Tuning a helical minibinder against a DUF4180 protein

The target was a DUF4180 domain-containing protein from Caldilineaceae, and the sequence used may represent a single domain of it.

Target sequence: MMSNASVDETHPDFSIRFEQRSGYLYVFVSGPRDDLGVSTRFWERIHAQAVDSENNRLLVEEDFPNQLSTVELFEIAKRTTSMFGYRFKIAHVDQRASDMELNRFAETVAANRGLQTRVFSTVSAAEEWLAS

The 63-residue minibinder began as: AIRRRIEENGLDVRDLEILYDFLERQEKEGKIDSTDRRLFDLLATLRENDDEDALEEILRILQ

Predicted starting complex, target first:
């Protein structure tokens, strides 16, 4: 099985980069517009890579010009929890200014279902949380 | 019966509580849009009356 420290992929709706770092898998995902379908597809791809690389700690940065609606965020929180489960710890960094109430809502839905996830404004804060 | 119906749709009662609490805060801050307003009103109705019609509409919205 080939191990790759950096993987770049271009998909129809998003681009994604994976980098193996000390102690976690780094993920950068970007695209022209996010919606429930786009998010579902890139989270499915993230999960596949995390499993293949034997990482259960992830740092995910997103760069999309829009935010998901309340209903879309609710649904993606449920879907990601079903994909990952309690063994994963996922730090999320949003490159665009975050809506703290909406982000905390999504975190609470995921936490209710056992996923350790948290949103940060900086990569360094996310790294500190993943190490703890 | 209401709880069972919720669970048959891949939800639990706490999911709806979390959603209600978030929307209540959005409403109090004047940030709630028309789509979220409808969902909030349905959740309030379900919470007050165990209204099965309200539950069915909530489930349809959350699909």
């Amino acid at each position: 099985m080939m191990s790759n420290a950096s993987v770049d992929e271009t998909h129809p709706d998003f681009s994604i980069r994976f980098e193996q770092r000390s102690g976690y898998l780094y993920v950068f995902v970007s695209g022209p517009r996010d919606d429930l379908g786009v998010s579902t597809r890139f989270w499915e791809r993230i999960h596949a890579q995390a499993v293949d690389s034997e990482n259960n700690r992830l740092l995910v940065e997103e760069d999309f010009p829009n935010q998901l609606s309340t209903v879309e965020l609710f649904e993606i929180a449920k879907r990601t929890t079903s994909m990952f489960g309690y063994r994963f710890k996922i730090a999320h960094v949003d490159q665009r200014a975050s809506d703290m109430e909406l982000n905390r809502f999504a975190e609470t839905v995921a936490a209710n279902r056992g996923l350790q996830t948290r949103v940060f404004s900086t990569v360094s804060a996310a790294e500190e949380w993943l190490a703890s | 019966a209401i709880r069972r119906r919720i669970e048959e749709n891949g939800l639990d009662v706490r999911d709806l509580e979390i959603l209600y609490d978030f929307l209540e805060r959005q409403e109090k801050e004047g940030k709630i849009d028309s789509t979220d307003r409808r969902l909030f009103d349905l959740l309030a109705t379900l919470r007050e009356n165990d209204d099965e019609d309200a539950l069915e509409e909530i489930l349809r919205i959350l699909q």

The site lay mainly on two helical stretches of the target, one bearing Thr70, Val71, Phe74 and Lys78, the other Glu101, Leu102, Phe105, Thr108, Val109, Asn112 and Arg113. The starting binder faced it with its second helix and the preceding loop, while Asp36 reached in from its third helix and Leu62 from its fourth. All structures and binding outcomes described here came from computational prediction, and none was measured.

Each variant was built on the working design, meaning the best one up to that point, and compared with it. Replacements always refer to binder residues.

Variant 1. Phe22Leu made a poorer predicted binder. In the binder's second helix, Phe22 had rested against target Thr70, Glu101, Leu102 and Phe105, spanning both sides of the site. Leucine kept the last three but lost Thr70. Elsewhere, binder Arg25 settled against Glu101 and the Leu62 backbone gained a hydrogen bond to Lys78, while Ile18 parted from Asn112 and Leu62 from Val71. The smaller side chain probably filled this space less completely than the ring, and the starting design was kept.

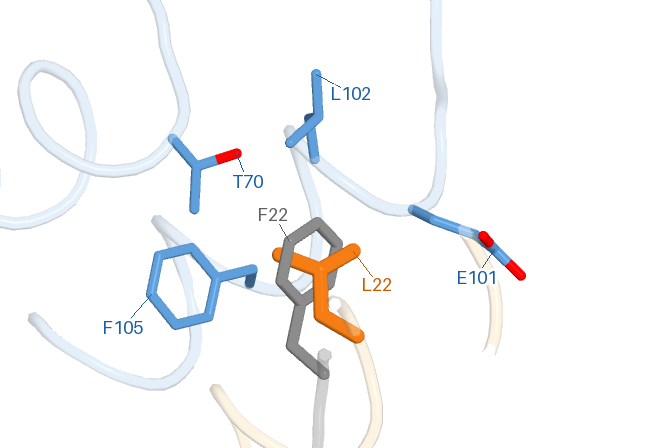
Phe22Leu beside target Thr70, Glu101, Leu102 and Phe105, with the old side chain in gray, the new one in orange and target residues in blue. Only one of the repeated predictions is pictured each time, with dashes for its possible hydrogen bonds; the text goes by what most predictions agree on, which may be fewer bonds.

Variant 2. With Leu11Ala + Phe22Leu + Leu62Tyr, predicted binding was greatly reduced. The binder could no longer be placed reliably, so there were no new contacts to interpret. Leu11 in the loop had lain against target Phe74 and Lys78, and Leu62 against Val71 and Phe74. Disturbing both of these neighbors of Phe74 may have compounded the cost already seen for Phe22Leu, though their separate shares were unknown.

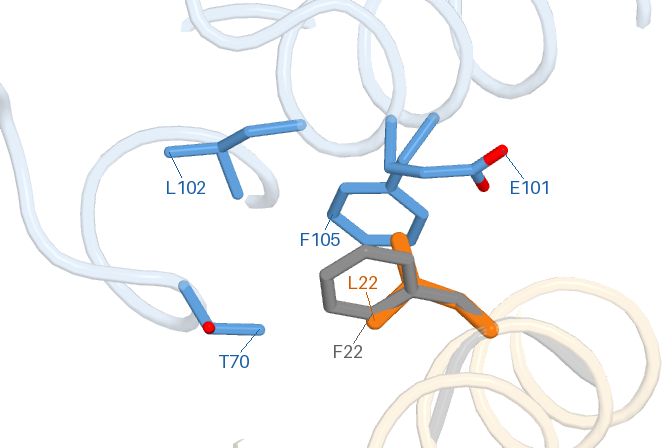
Phe22Leu with target Thr70, Glu101, Leu102 and Phe105, the variant superimposed on the earlier design's pose.

Variant 3. Leu19Ile gave a better predicted binder. Leu19, in the second helix, had contacted only target Phe105, whereas isoleucine touched both Phe105 and Phe74. Moving the branch closer to the backbone kept the same size and hydrophobicity, but apparently fitted the space between the two rings better. Although binder Leu62 lost its contact with Val71, this variant became the working design.

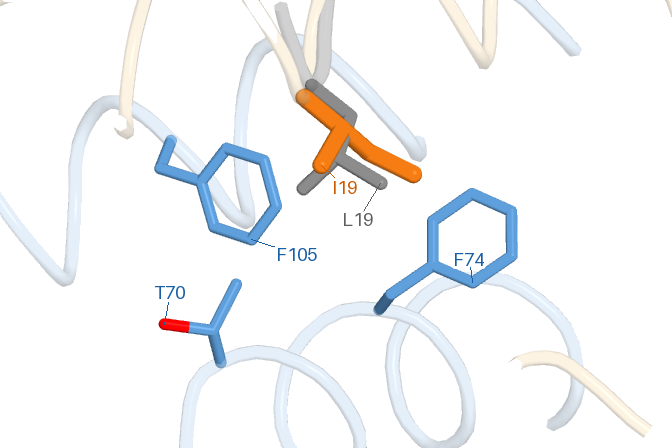
Leu19Ile among target Thr70, Phe74 and Phe105.

Variant 4. Predicted binding fell sharply with Asp15Ala. Near the start of the second helix, Asp15 had leaned against target Phe74 and formed a salt bridge with Arg113. Alanine has neither the charge nor the reach for that pairing, and no dependable complex emerged. Since this was the only replacement, it pointed to the aspartate as an anchor for this end of the interface.

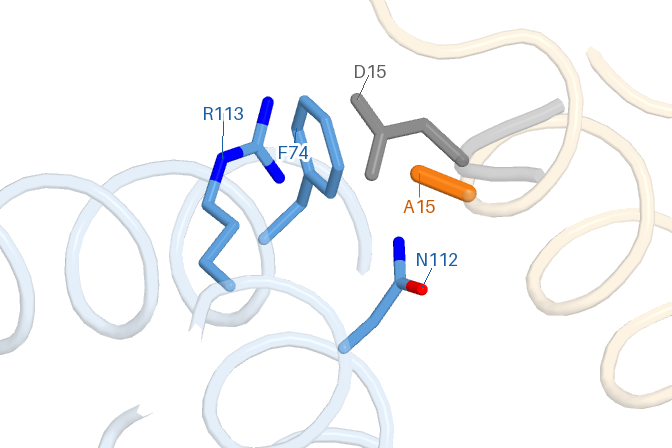
Asp15Ala near target Phe74, Asn112 and Arg113, with the variant overlaid on the earlier design's pose.

Variant 5. Asp15Ile was a much poorer predicted binder, and its position on the target was uncertain. Isoleucine offered more nonpolar surface for target Phe74 than aspartate did, but nothing to pair with the charge of Arg113. The inference was that hydrophobic bulk alone could not stand in for the salt bridge.

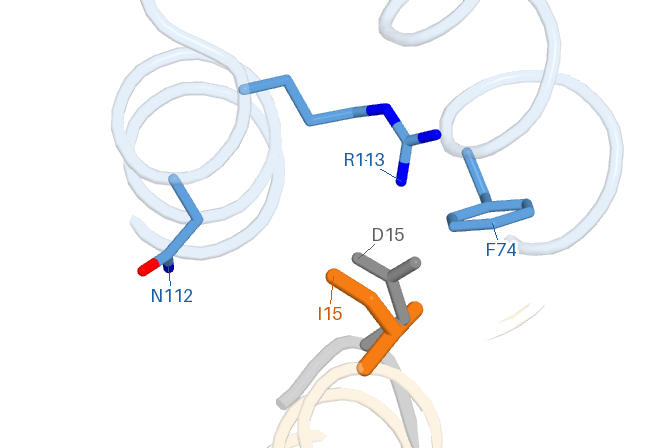
Asp15Ile alongside target Phe74, Asn112 and Arg113.

Variant 6. For Asp15Glu + Ile19Thr + Asp53Glu, predicted binding was reduced. Glutamate preserved the contact with target Phe74 and the salt bridge to Arg113, and also lay against the arginine. The smaller, more polar Thr19 kept Phe105 but lost Phe74, and binder Ile18 came away from Val109. Position 53, in the fourth helix, had no lasting target contact in either form. Thinner hydrophobic packing was a plausible cause, but the longer acid at 15 could also have contributed. The working design stayed as it was.

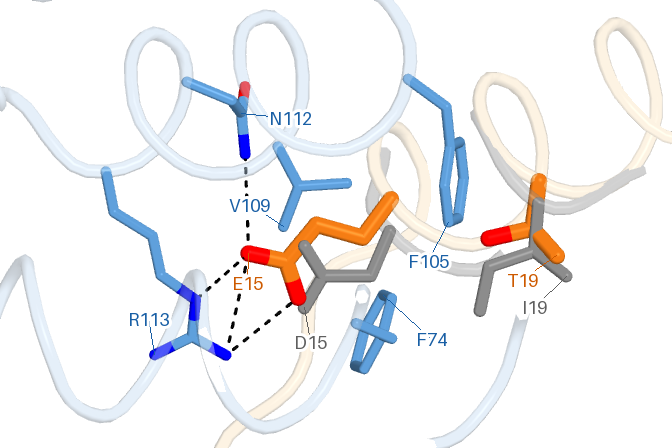
Asp15Glu and Ile19Thr with target Phe74, Phe105, Val109, Asn112 and Arg113.

Variant 7. Arg14Asn + Asp15Asn + Arg25Ala produced a far poorer predicted binder, with no trustworthy docked structure. Binder Arg14 had lain against target Asn112 and hydrogen-bonded to it, while Asp15 and Arg25 had formed salt bridges with Arg113 and Glu101. Asparagine resembles aspartate in shape but is neutral, and alanine cannot replace arginine's charge. Removing ion pairs at both ends of the helix was a likely explanation, although no one replacement could be singled out.

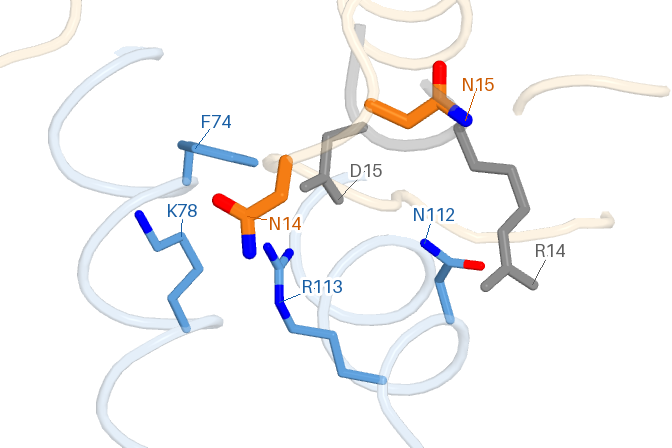
Asp15Asn and Arg14Asn near target Phe74, Lys78, Asn112 and Arg113, with the variant placed on the earlier design's pose.

Variant 8. Phe22Tyr + Arg25Glu + Leu39Tyr greatly reduced predicted binding. No arrangement of the two proteins was convincing, so only the old contacts offered clues. Tyrosine added a hydroxyl to the ring that had nestled among target Thr70, Leu102 and Phe105. Glutamate at 25 turned the salt-bridge partner of Glu101 into a like charge, and Leu39 in the third helix, which had only grazed Val71, became bulkier. Repulsion, crowding or both could have been responsible.

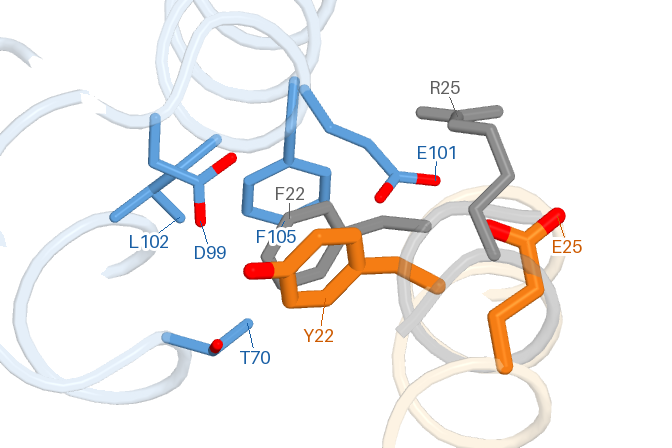
Phe22Tyr and Arg25Glu facing target Thr70, Asp99, Glu101, Leu102 and Phe105.

Variant 9. Asp15Trp yielded a much poorer predicted binder. A tryptophan might in principle stack with target Phe74 or Arg113, but the prediction found no reliable way to seat this variant. Like alanine and isoleucine, it removed the charge that had paired with Arg113. Small, branched and aromatic side chains had now all fared badly as lone replacements, suggesting that the missing carboxylate mattered more than their size.

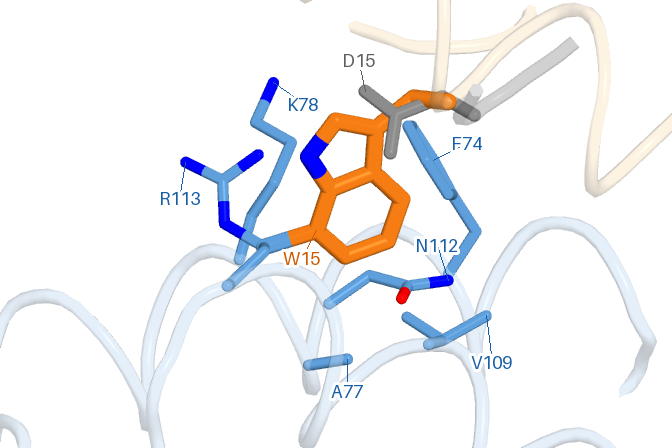
Asp15Trp amid target Phe74, Ala77, Lys78, Val109, Asn112 and Arg113.

Variant 10. With Gln26Arg + Glu29Lys + Leu59Ile, predicted binding was improved. Toward the end of the second helix, Gln26 had only brushed target Glu101, and Glu29 had made no lasting contact. Arg26 now formed salt bridges with Glu101 and with Asp99 in a target loop, and lay along Glu101 and Leu102. Lys29 also paired with Glu101. Position 59 stayed clear of the target, and binder Leu11 lost its contact with Lys78. Positive charge facing this acidic patch was the likeliest source of the gain, though the replacements were not tested separately. All three entered the working design.

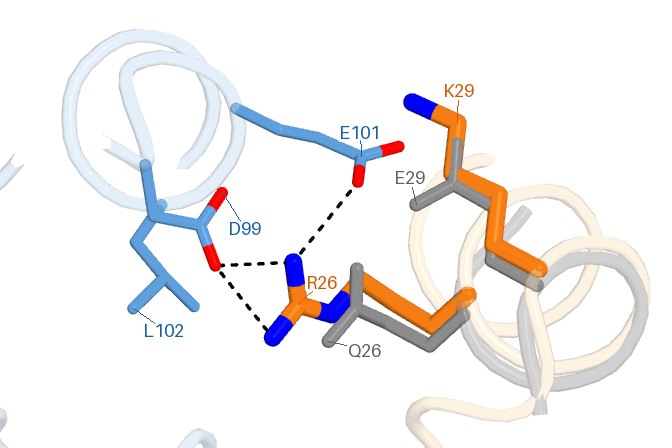
Gln26Arg and Glu29Lys opposite target Asp99, Glu101 and Leu102.

Variant 11. Leu11Ala + Phe22Met + Lys31Val was a far poorer predicted binder. Alanine gave up the contact between Leu11 and target Phe74. Met22 still reached Thr70, Leu102 and Phe105 but lost Glu101, and valine removed the slight touch that Lys31, in a loop, had made with Asp99. Binder Ile18 also lost Val109 and Asn112. With contacts thinning along the whole site, the helix had probably become less snugly seated, and the variant was set aside.

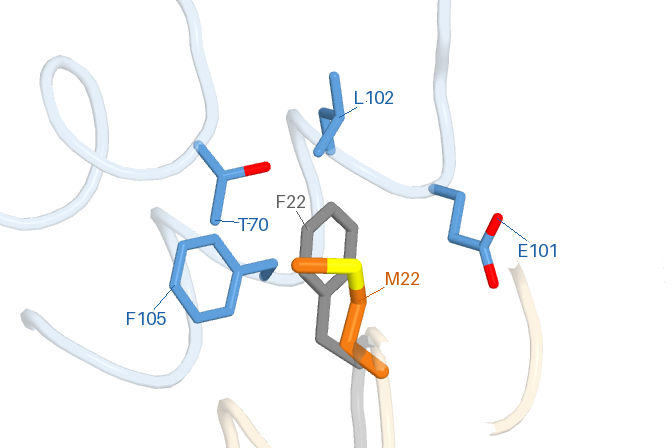
Phe22Met surrounded by target Thr70, Glu101, Leu102 and Phe105.

Variant 12. Gly10Trp + Arg26Lys + Asp36His brought a large drop in predicted binding and left the binding geometry unresolved. The backbone of Gly10 had hydrogen-bonded to target Arg113, and a bulky residue may not tolerate a loop conformation available to glycine. Lysine kept the charge at 26 but lacked the broad guanidinium group that had engaged Asp99 and Glu101. Histidine replaced the aspartate that had hydrogen-bonded to Thr70. Any of these could have contributed.

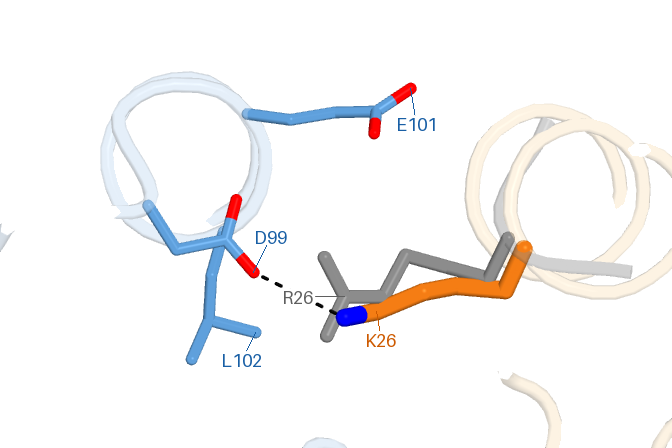
Arg26Lys next to target Asp99, Glu101 and Leu102.

Variant 13. Predicted binding was strongly reduced for Gly10Phe + Lys31Arg + Asp36Phe. Once more the binder had no well-defined placement. Arginine was a conservative replacement at a position only marginally in contact with target Asp99, so suspicion fell on the phenylalanines. One could have distorted the loop at Arg113, and the other could not supply the side-chain hydrogen bond to Thr70. Because positions 10 and 36 had again changed together, their effects could not be separated.

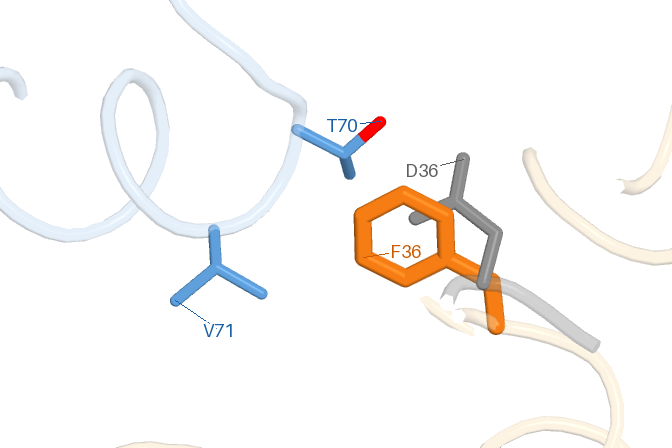
Asp36Phe beside target Thr70 and Val71.

Variant 14. Ile18Ser + Leu23Arg + Asp36Gln made a much poorer predicted binder, for which no credible complex was obtained. Ile18 had sat in the middle of the interface against target Phe105, Thr108, Val109 and Asn112, a surface that a small polar serine would cover poorly. Leu23 had only skimmed Thr70, though a charge there might have upset the binder's own packing. Glutamine lengthened and neutralized the hydrogen-bonding partner of Thr70. Losing Ile18 was a reasonable suspect, but was not tested alone.

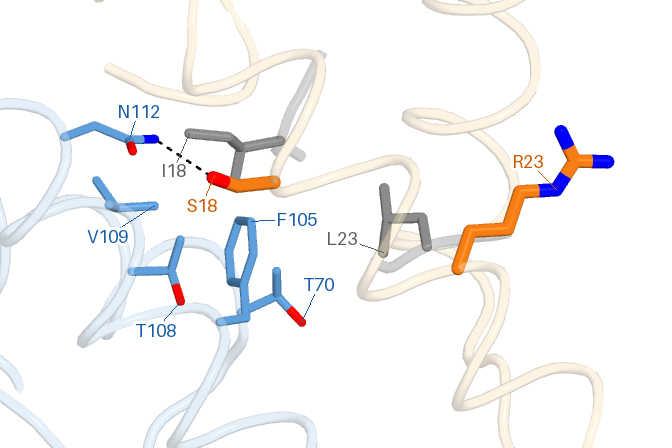
Ile18Ser and Leu23Arg with target Thr70, Phe105, Thr108, Val109 and Asn112.

Variant 15. With Asp12Glu + Phe22Met + Asp36Val, predicted binding was greatly reduced. In the loop, Asp12 had lightly touched target Asn112 and Arg113, and glutamate kept only a faint contact with the latter. Met22 retained Glu101, Leu102 and Phe105 but lost Thr70, while Val36 merely brushed Thr70 where aspartate had hydrogen-bonded to it. The hold on that threonine therefore loosened from two directions. As in variant 11, binder Ile18 lost Val109 and Asn112, hinting that methionine supported the helix less well than the rigid ring.

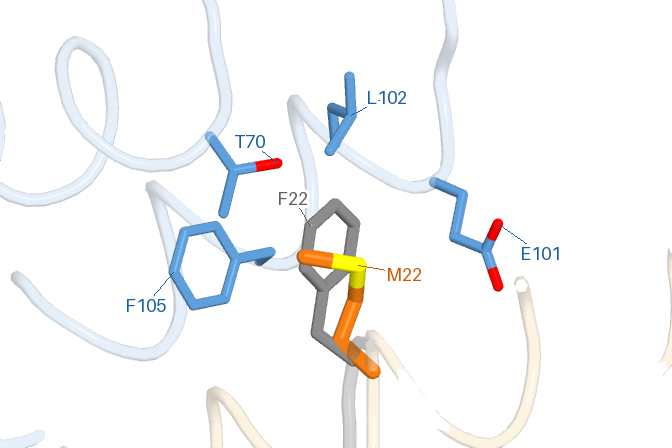
Phe22Met near target Thr70, Glu101, Leu102 and Phe105.

Variant 16. Asp12Ser + Asp15Ile + Glu27Lys was a poorer predicted binder. Ile15 lay against target Phe74 and Asn112, but the salt bridge to Arg113 was gone. Ser12 only grazed Asn112, and position 27 had no persistent contact before or after. Binder Arg14 also lost Asn112, and Ile18 lost Val109. The setback was milder than for Asp15Ile alone, perhaps because the working design now had further salt bridges at the acidic patch, or because of the accompanying replacements. The aspartate thus seemed valuable, though a complex could still be modelled without it.

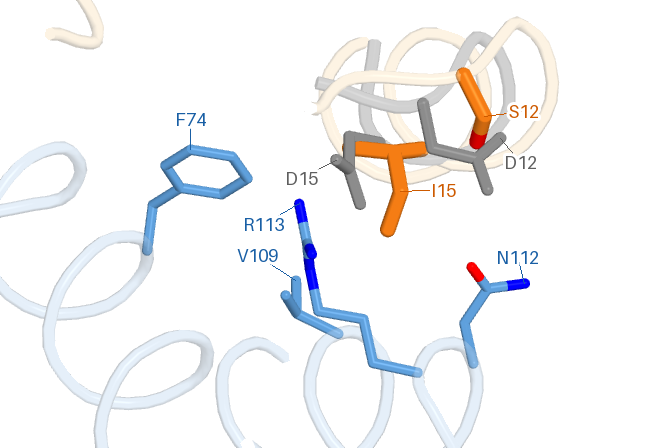
Asp15Ile and Asp12Ser by target Phe74, Val109, Asn112 and Arg113.

Variant 17. Ile61Val left predicted binding essentially unchanged. Both side chains, near the end of the fourth helix, made only glancing contact with target Val71. Trimming a carbon at the rim of the interface apparently mattered little, and the working design kept Ile61.

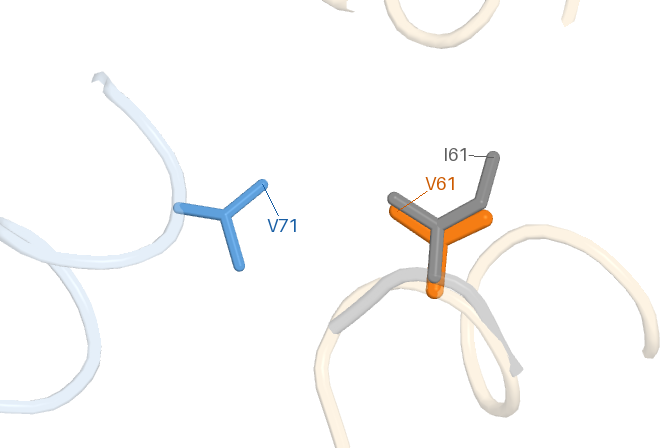
Ile61Val next to target Val71.

Variant 18. Asp12Thr + Asp50Gly + Asp53Glu gave a better predicted binder. Thr12 touched target Asn112 and Arg113 only lightly, much as aspartate had. Neither position 50, in a loop, nor position 53, in the fourth helix, made lasting contact with the target before or after. The contacts did not explain the gain. An effect on the binder's own conformation or overall charge was possible, and all three replacements were carried forward.

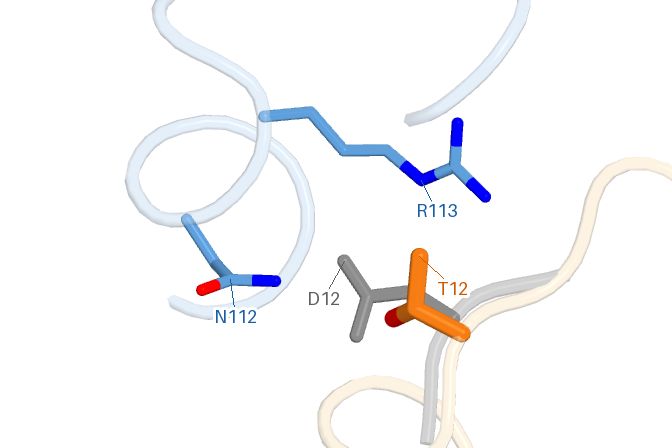
Asp12Thr near target Asn112 and Arg113.

Variant 18 was the best design of the run, a far better predicted binder than the start, with a confidently modelled interface. It differed from the starting sequence by Asp12Thr + Leu19Ile + Gln26Arg + Glu29Lys + Asp50Gly + Asp53Glu + Leu59Ile.

Final sequence: AIRRRIEENGLTVRDLEIIYDFLERREKKGKIDSTDRRLFDLLATLRENGDEEALEEIIRILQ

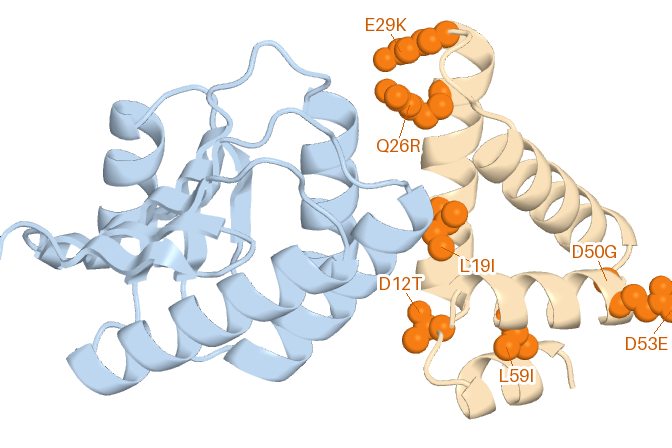
The final complex, with the target in pale blue, the binder in pale orange and side chains that differ from the start as orange spheres.

For this target, the predictions favored a helix with a hydrophobic middle and complementary charges at its ends. In the middle, binder Ile18 covered target Phe105, Thr108, Val109 and Asn112, Ile19 bridged Phe74 and Phe105, and Phe22 spanned Thr70, Glu101, Leu102 and Phe105. Isoleucine was preferred to leucine at 19, and phenylalanine to leucine at 22. Binder Leu11 and Leu62 completed the hydrophobic cover of Phe74.

At one end, the predictions favored aspartate at binder position 15 opposite target Arg113, with the Gly10 backbone bonding to the same arginine and Arg14 resting against Asn112. At the other, they favored basic side chains, with Arg25, Arg26 and Lys29 pairing with Glu101 and Arg26 also reaching Asp99. Binder Asp36 supplied a hydrogen bond to Thr70.

The clearest things to avoid were a nonpolar side chain at binder position 15 and shrinking the ring at 22 to leucine. Bulky residues at 10, alanine at 11, small polar residues at 18 or 19, methionine or tyrosine at 22, loss of the positive charge at 25 and replacement of Asp36 all accompanied reduced predicted binding too, but only in combinations, so those cautions were less certain.